Substitutions in a minibinder against a Nitrospinota Lcl C-terminal domain-containing protein

The target was an Lcl C-terminal domain-containing protein from Nitrospinota.

Target sequence: MPQTQEDTAQGQRPESERFRENGNGVITDLSLKRVWMKKDTYQLTGKWMNLVQLRDYINQVNQEGFAGYANWRLPTPAEIKSLYVKNQTNKDMEGKPVPMYHIFEPGFGFLAWTSEIRNKVQAMRFGFRKGVMTYDDIYRTSRGATRLVRDMEKAELG

Starting binder sequence: SPDIGEIEALLGTEEARHYAVALIRITLRRRAKLEDDDPIPPELEAALAKLTTPEEIARFLRQFTDAELREILPSLRAFVEANQ

Folding the sequences together gives this model.
């Protein structure tokens, strides 16, 4: 049998080595020790949101306890960029192929807000179509989405 | 067309001024036909960073077309009303 396991430089492990799907709308990330939502905020709500609206939505998600947890948050730039992998293809909300792990639900927004803020009023967004980060106004709604993530609790790390 | 004083009256808080600059940036993206994932040119960002007072922002807004202002000003008024 030929060896097909590619050299996965740090953080680019094959999907089956990095992720576990739990069947309750979340995906465990064994590499980052995080848990992702399977759907992004556009898929969950049908709405594009600016960052202010997303903070309110995240508070609501945590009050309701999505998948039994209350520590959902915006991803950091490094966290969301780690989902961008050139050796896999997913489809965004327009059906366009983008480099993204296939385990996530297709049809997500191609721009994702992150937790990095500058000058009080701009936040970094990651774009899955071009693989780049850009700052945008926290008030801009157009194509505003994100993939919520949470830190594993201590009991989960065991 | 609203005059500069009417626009300035909407810009009393730091939040309203930040929101107005965001609307300006959105309008300039539209003029330039930028894709949603394109950055604004750096020289334009530098010019926008200088817009800090109600007077500076209002004068900048008056340079927009009537069609642009018909989209911008209702949004700014709604933001100001919601954040009172």
């Amino acid at each position: 049998m030929p060896q097909t396991q590619e050299d996965t430089a740090q953080g680019q492990r094959p999907e089956s080595e990095r992720f576990r799907e739990n069947g309750n709308g979340v995906i465990t990330d064994l590499s980052l020790k995080r848990v992702w939502m399977k759907k992004d905020t556009y898929q969950l709500t049908g709405k594009w949101m600016n960052l202010v609206q997303l903070r309110d939505y995240i508070n609501q998600v945590n009050q309701e306890g999505f998948a039994g947890y209350a520590n959902w948050r915006l991803p950091t730039p490094a966290e969301i960029k780690s989902l961008y992998v050139k050796n896999q293809t997913n489809k965004d909300m327009e059906g366009k192929p983008v480099p993204m792990y296939h385990i996530f639900e297709p049809g997500f927004g191609f721009l994702a807000w992150t937790s990095e803020i500058r000058n009080k009023v701009q936040a970094m967004r990651f774009g899955f179509r071009k693989g780049v980060m850009t700052y945008d106004d926290i008030y801009r709604t157009s194509r505003g989405a994100t993939r919520l993530v949470r830190d594993m609790e201590k009991a989960e790390l065991g | 067309s609203p005059d500069i004083g009417e626009i300035e009256a909407l810009l009393g808080t730091e939040e309203a001024r930040h929101y107005a600059v965001a609307l300006i940036r959105i309008t300039l993206r539209r003029r330039a036909k930028l894709e949603d994932d394109d950055p604004i040119p750096p020289e334009l960002e530098a010019a926008l960073a200088k817009l800090t007072t109600p007077e500076e922002i209002a004068r900048f807004l008056r340079q927009f077309t009537d069609a642009e202002l018909r989209e911008i000003l209702p949004s700014l008024r709604a933001f100001v009303e919601a954040n009172q």

Nothing was measured at the bench, and all structures and outcomes below are computed predictions.

Step 1 made the binder substitution H18→Y, which the calculation neither favored nor disfavored. In helix 2, histidine and tyrosine both rested against target V121. The larger ring found no new partner, and the starting sequence remained the best design so far.

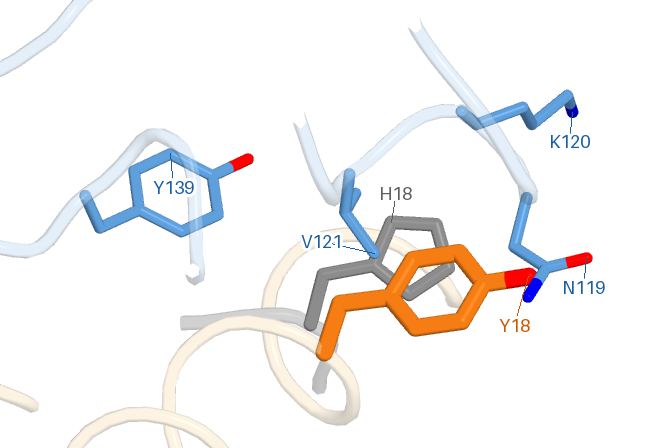
H18→Y near target N119, K120, V121 and Y139, with the old side chain in gray, the new one in orange and target residues in blue. Here and below, any dashes link polar atoms that lie close in one sampled model; the description keeps to bonds found in a majority of the models.

Step 2, I26→E/A49→Q/E56→Q, was favored by the calculation. Binder I26 in helix 2 had lain against target R140, and glutamate kept that contact while adding a salt bridge. In helix 3, Q49 formed a hydrogen bond to target Q122, where alanine had made no lasting contact. Position 56 in helix 4 had no stable partner on the target before or after. Either new polar interaction could have helped, but their effects were not separated. All three substitutions were carried forward.

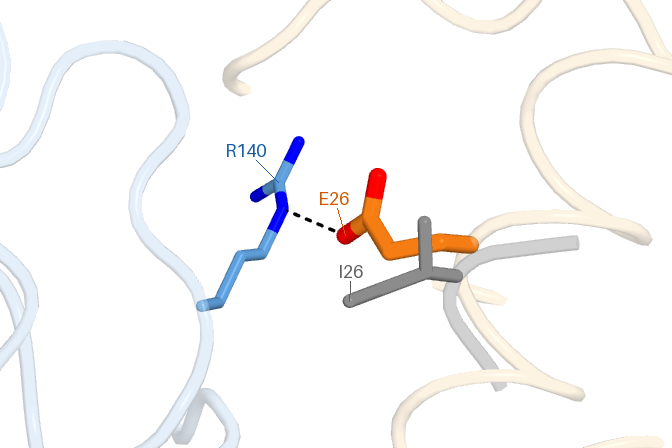
I26→E beside target R140.

In step 3, the calculation strongly disfavored A22→Y/R29→D. Both sat in helix 2. Tyrosine kept alanine's contacts with target D137 and Y139 and also reached R140, while D29 replaced a like-charge pairing with that arginine by a salt bridge. However, binder E26 lost its hold on R140. Binder R25 stopped resting on target D137, paired with D136 and came close to the positive R140. Binder E45 gained a salt bridge to target R118. The rearrangement along helix 2 may have outweighed the gains, though this step alone could not assign the loss to either substitution.

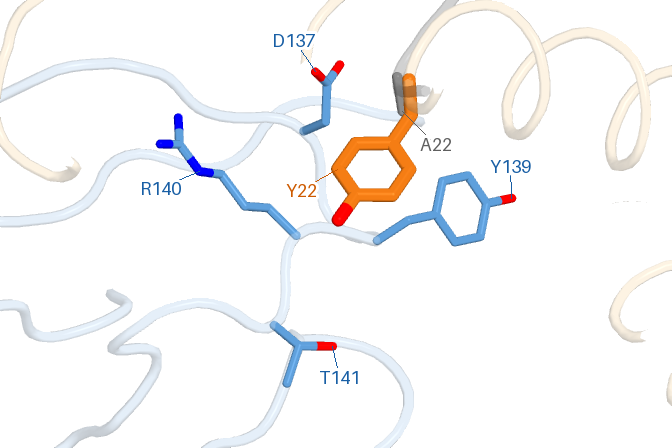
A22→Y with target D137, Y139, R140 and T141.

Step 4 combined E26→S/Q49→D and was disfavored. Serine gave up the packing and salt bridge with target R140, and aspartate lost the hydrogen bond to target Q122. Both side chains were probably too short to reach the former partners, and neither found a new one.

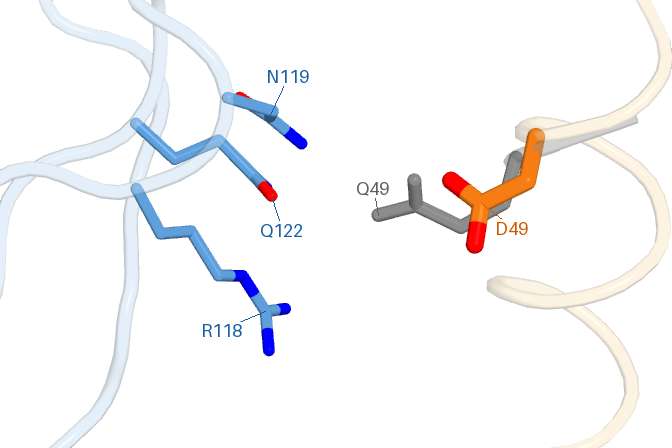
Q49→D near target R118, N119 and Q122.

D38→W, in step 5, was heavily disfavored by the calculation. This aspartate, in the binder loop after helix 2, had formed a salt bridge with target K130. Tryptophan lay against the lysine but could not offset its charge. New salt bridges from binder R29 to target D136 and from binder E35 to target K130 did not rescue the design, suggesting that a small acidic residue suited position 38 better than a bulky ring.

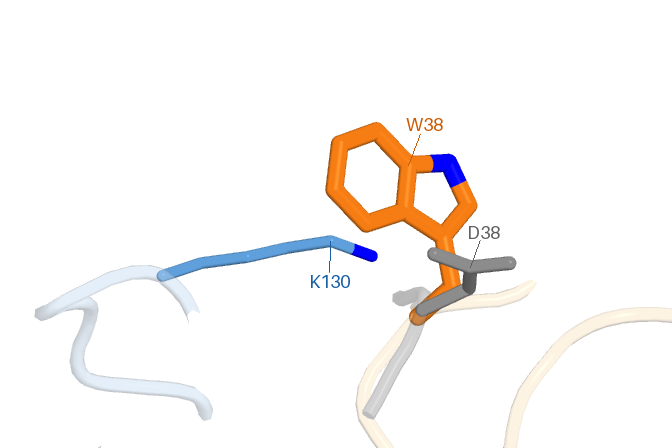
D38→W beside target K130.

Step 6 introduced R25→N/Q49→P, and the calculation disfavored it. Binder R25 in helix 2 had both packed against target D137 and paired with its charge. Asparagine offered hydrogen bonds to target D136 and D137 instead. Proline removed the hydrogen bond to target Q122 and may also have strained helix 3, since it lacks a backbone amide hydrogen. A new contact between binder H18 and target Y139 did not make up the difference.

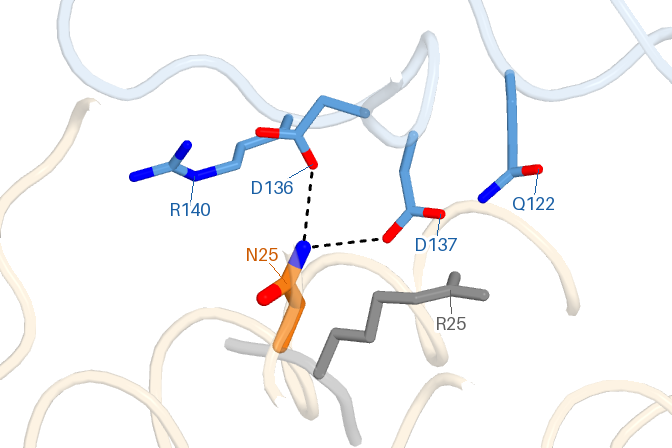
R25→N among target Q122, D136, D137 and R140.

Step 7 tested R29→D alone, which was strongly disfavored. On paper the exchange was attractive, as an arginine lying against target R140 became an aspartate that formed a salt bridge with it. But the arginine's packing was lost, and binder A22 and R25 both let go of target D137, with R25 switching its salt bridge to D136. Binder E15 and H18 gained contacts with target Y139. The likely cost was the disturbed fit around D137, and this substitution could have been enough to account for step 3.

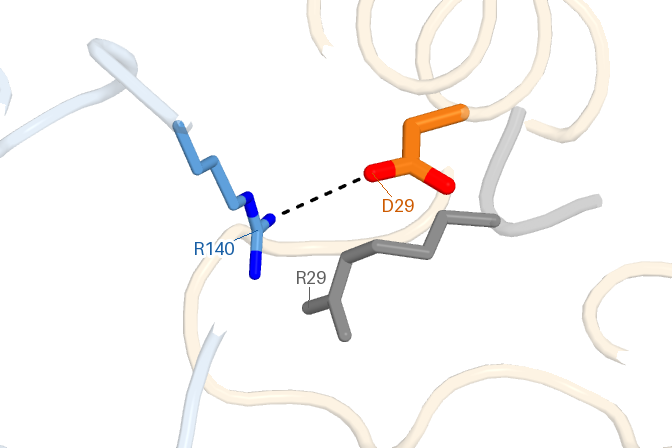
R29→D next to target R140.

The calculation disfavored D38→N/F79→S in step 8. Asparagine reduced the salt bridge with target K130 to a hydrogen bond, and serine in helix 5 removed an aromatic contact with target Y139. Binder E26 also stopped packing against target R140. The lost charge, the lost ring or both could have been responsible.

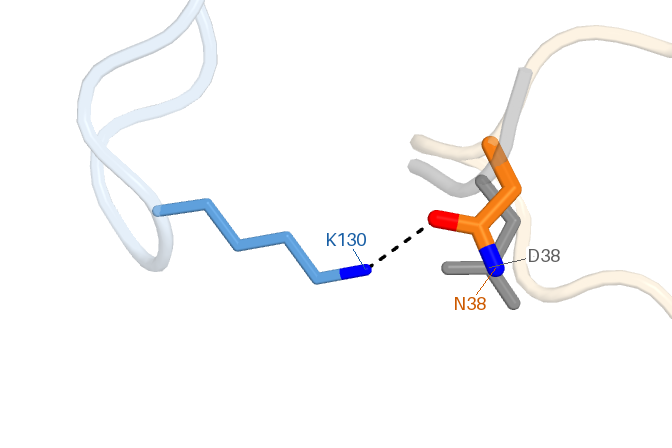
D38→N with target K130.

Step 9, D36→H, came out about level with the best design so far and was not kept. In the binder loop, histidine preserved the contacts with target F110 and R143, the backbone hydrogen bond to R140 and the hydrogen bond to S142. It lost the salt bridges to target R140 and R143, while binder R29 gained one to target D136. Fit and hydrogen bonding may have mattered more than charge here, or the new pair may have compensated.

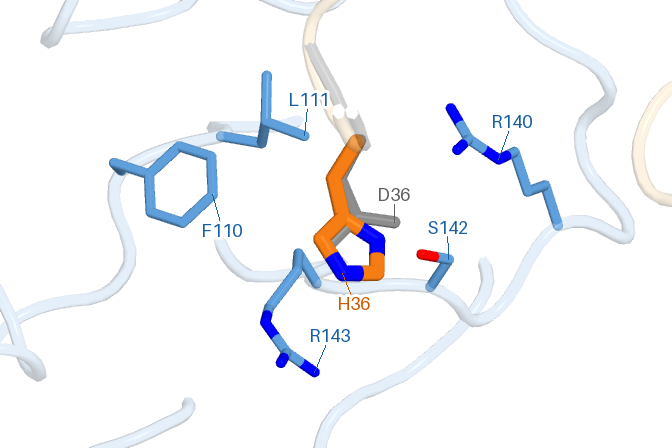
D36→H among target F110, L111, R140, S142 and R143.

In step 10, R25→V/E26→D was disfavored by a wide margin. Valine made no lasting target contact, and binder A22 also came away from target D137. D26 still formed a salt bridge with target R140 and added a hydrogen bond to S142, while binder E15 and H18 settled against target Y139. Losing the grip on D137, as in step 7, seemed the likelier cause, although the two substitutions were not tested apart.

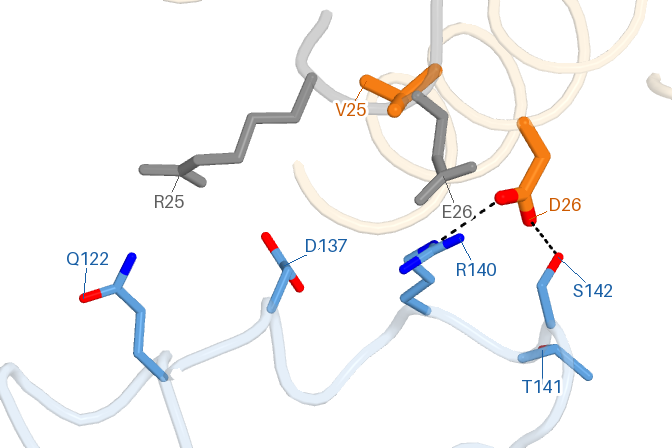
R25→V/E26→D with target Q122, D137, R140, T141 and S142.

Step 11 brought Y19→I/E26→Q/Q49→R, which the calculation strongly disfavored. Isoleucine in helix 2 still touched target Y139, though without an aromatic ring. Q26 no longer held target R140, and R49 exchanged the hydrogen bond to target Q122 for a glancing contact with N119. Because glutamine is about the size of glutamate, its disengagement hinted that charge mattered at position 26, but any of the three changes could have contributed.

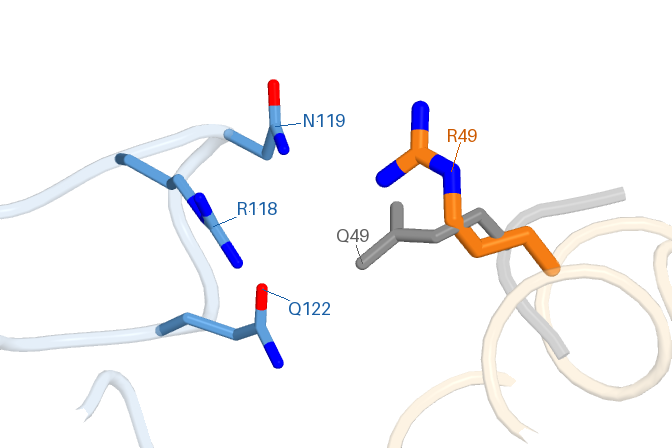
Q49→R near target R118, N119 and Q122.

P39→Y was disfavored in step 12. The proline in the binder loop had only grazed target T134, whereas tyrosine packed against it and formed a hydrogen bond to the backbone of target M133. These added contacts did not explain the result. Proline's rigidity may have helped to position the neighboring acidic residues.

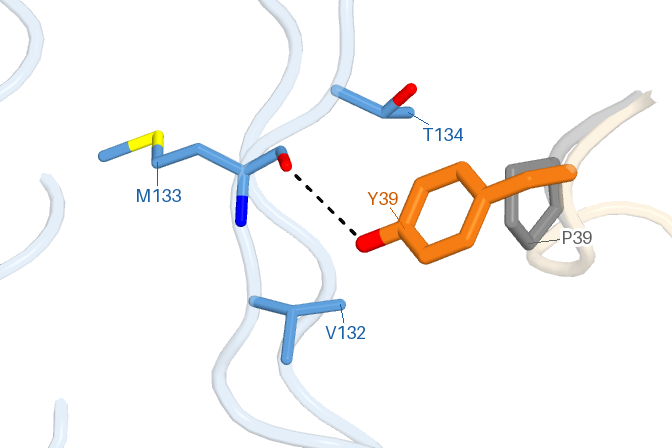
P39→Y alongside target V132, M133 and T134.

Step 13, H18→R/E45→R, was sharply disfavored by the calculation. R18 kept the contact with target V121 and reached Y139. In helix 3, E45 had lightly brushed target R118 and Q122, but R45 had no stable partner, and the binder shifted on the target. Added positive charge near target R118 and K120 was a plausible cause, with the share of each substitution unresolved.

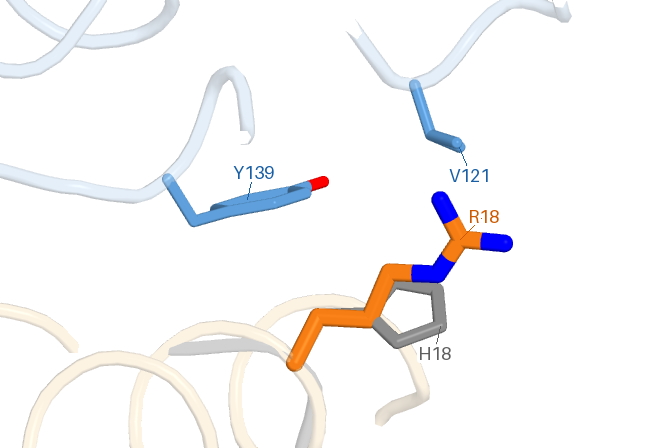
H18→R with target V121 and Y139, the old binder superimposed on the new pose.

Step 14 made D37→F/D38→W/E45→N and was strongly disfavored. Binder D37 had nestled against target F110, L111 and K130, and both loop aspartates had formed salt bridges with that lysine. Binder E45 had been only marginally involved. The variant could not be placed reliably on the target, so its contacts were unknown. Replacing both acids with large rings probably spoiled the match with K130.

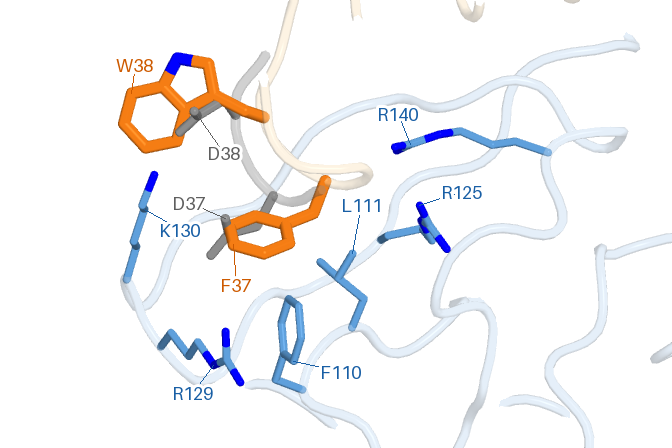
D37→F/D38→W superimposed on the earlier design's pose, near target F110, L111, R125, R129, K130 and R140.

In step 15, the calculation favored A32→L/L48→A. Neither position 32 in helix 2 nor position 48 in helix 3 made lasting contact with the target, before or after. The one gain at the interface was a salt bridge from binder E45 to target R118. Altered packing within the binder may have adjusted helix 3, an indirect effect that the contacts could not establish. Both substitutions entered the best design so far.

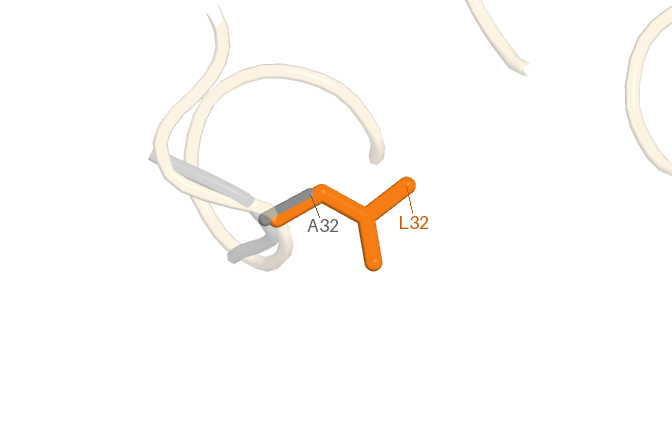
A32→L, with no target residue near enough to be drawn.

Step 16, A22→F, was favored by the calculation. Phenylalanine retained the contacts with target D137 and Y139 and extended to R140, probably filling space that alanine had left open. Aromatic rings pack well against both tyrosine and the flat end of arginine. Binder E45 took over the hydrogen bond to target Q122 from Q49, and binder D36 lost its contact with target F110. Tyrosine had reached the same target residues in step 3, which further suggested that R29→D had been the trouble there. F22 was carried forward.

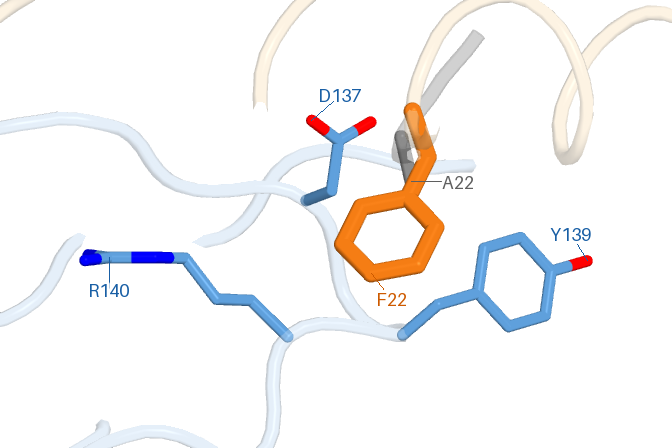
A22→F with target D137, Y139 and R140.

R29→Q/Q49→S, in step 17, was disfavored. Glutamine replaced the like-charge contact with target R140 by a hydrogen bond, but binder E26 lost its packing and salbridge-forming reach to R140, and binder D36 lost its backbone hydrogen bond to it. Serine gave up only faint contacts with target R118, N119 and Q122. Taken with step 7, this suggested that binder R29 supported the surrounding contacts despite its charge, although an effect of S49 could not be excluded.

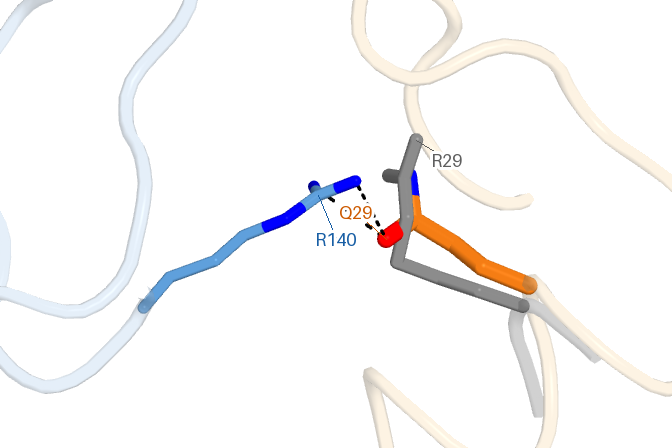
R29→Q beside target R140.

Step 18 tried F22→D/D37→T/D38→N, which the calculation heavily disfavored. No dependable placement emerged from which to read new contacts. The substitutions removed the ring that had lain against target D137, Y139 and R140, along with both acids paired with target K130. Weakening two patches at once, perhaps with repulsion between binder D22 and target D137, was a reasonable explanation.

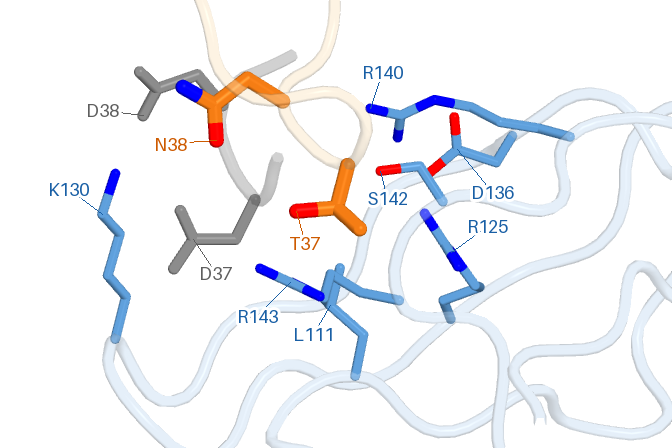
D37→T/D38→N superimposed on the earlier design's pose, with target residues including L111, R125, K130 and R143.

The best design overall came from step 16 and carried A22→F/I26→E/A32→L/L48→A/A49→Q/E56→Q. The calculation strongly favored it over the start, and its interface was predicted with confidence.

Final binder sequence: SPDIGEIEALLGTEEARHYAVFLIRETLRRRLKLEDDDPIPPELEAAAQKLTTPEQIARFLRQFTDAELREILPSLRAFVEANQ

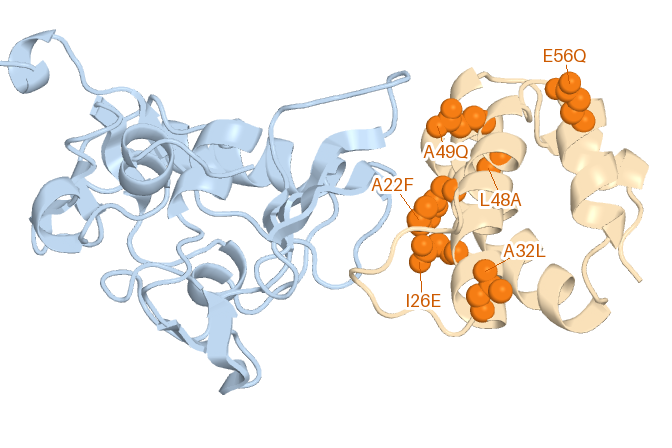
The final complex, with the target in pale blue, the binder in pale orange and side chains that differ from the start as orange spheres.

The predictions favored a binder whose helix 2 covered target D137, Y139 and R140. That meant phenylalanine at binder position 22, arginine at 25 to pair with D137, glutamate at 26 to pair with R140, and arginine retained at 29. The evidence for positions 25 and 26 came only from combined substitutions. The rings of binder Y19 and F79 also lay against target Y139.

In the binder loop, the predictions favored small acidic side chains at 37 and 38 facing target K130, followed by proline at 39. Position 36 accepted aspartate or histidine, just as position 18 in helix 2 accepted histidine or tyrosine. Binder E14 and E45 paired with target K120 and R118 in the final model, and changes away from the interface, at 32 and 48 together, also helped.

The changes to avoid, by these predictions, were bulky rings at binder positions 37 to 39, added positive charge facing target R118 to V121, and anything that loosened the hold on target D137 or R140. Even a new salt bridge was disfavored when neighboring contacts were lost along with it.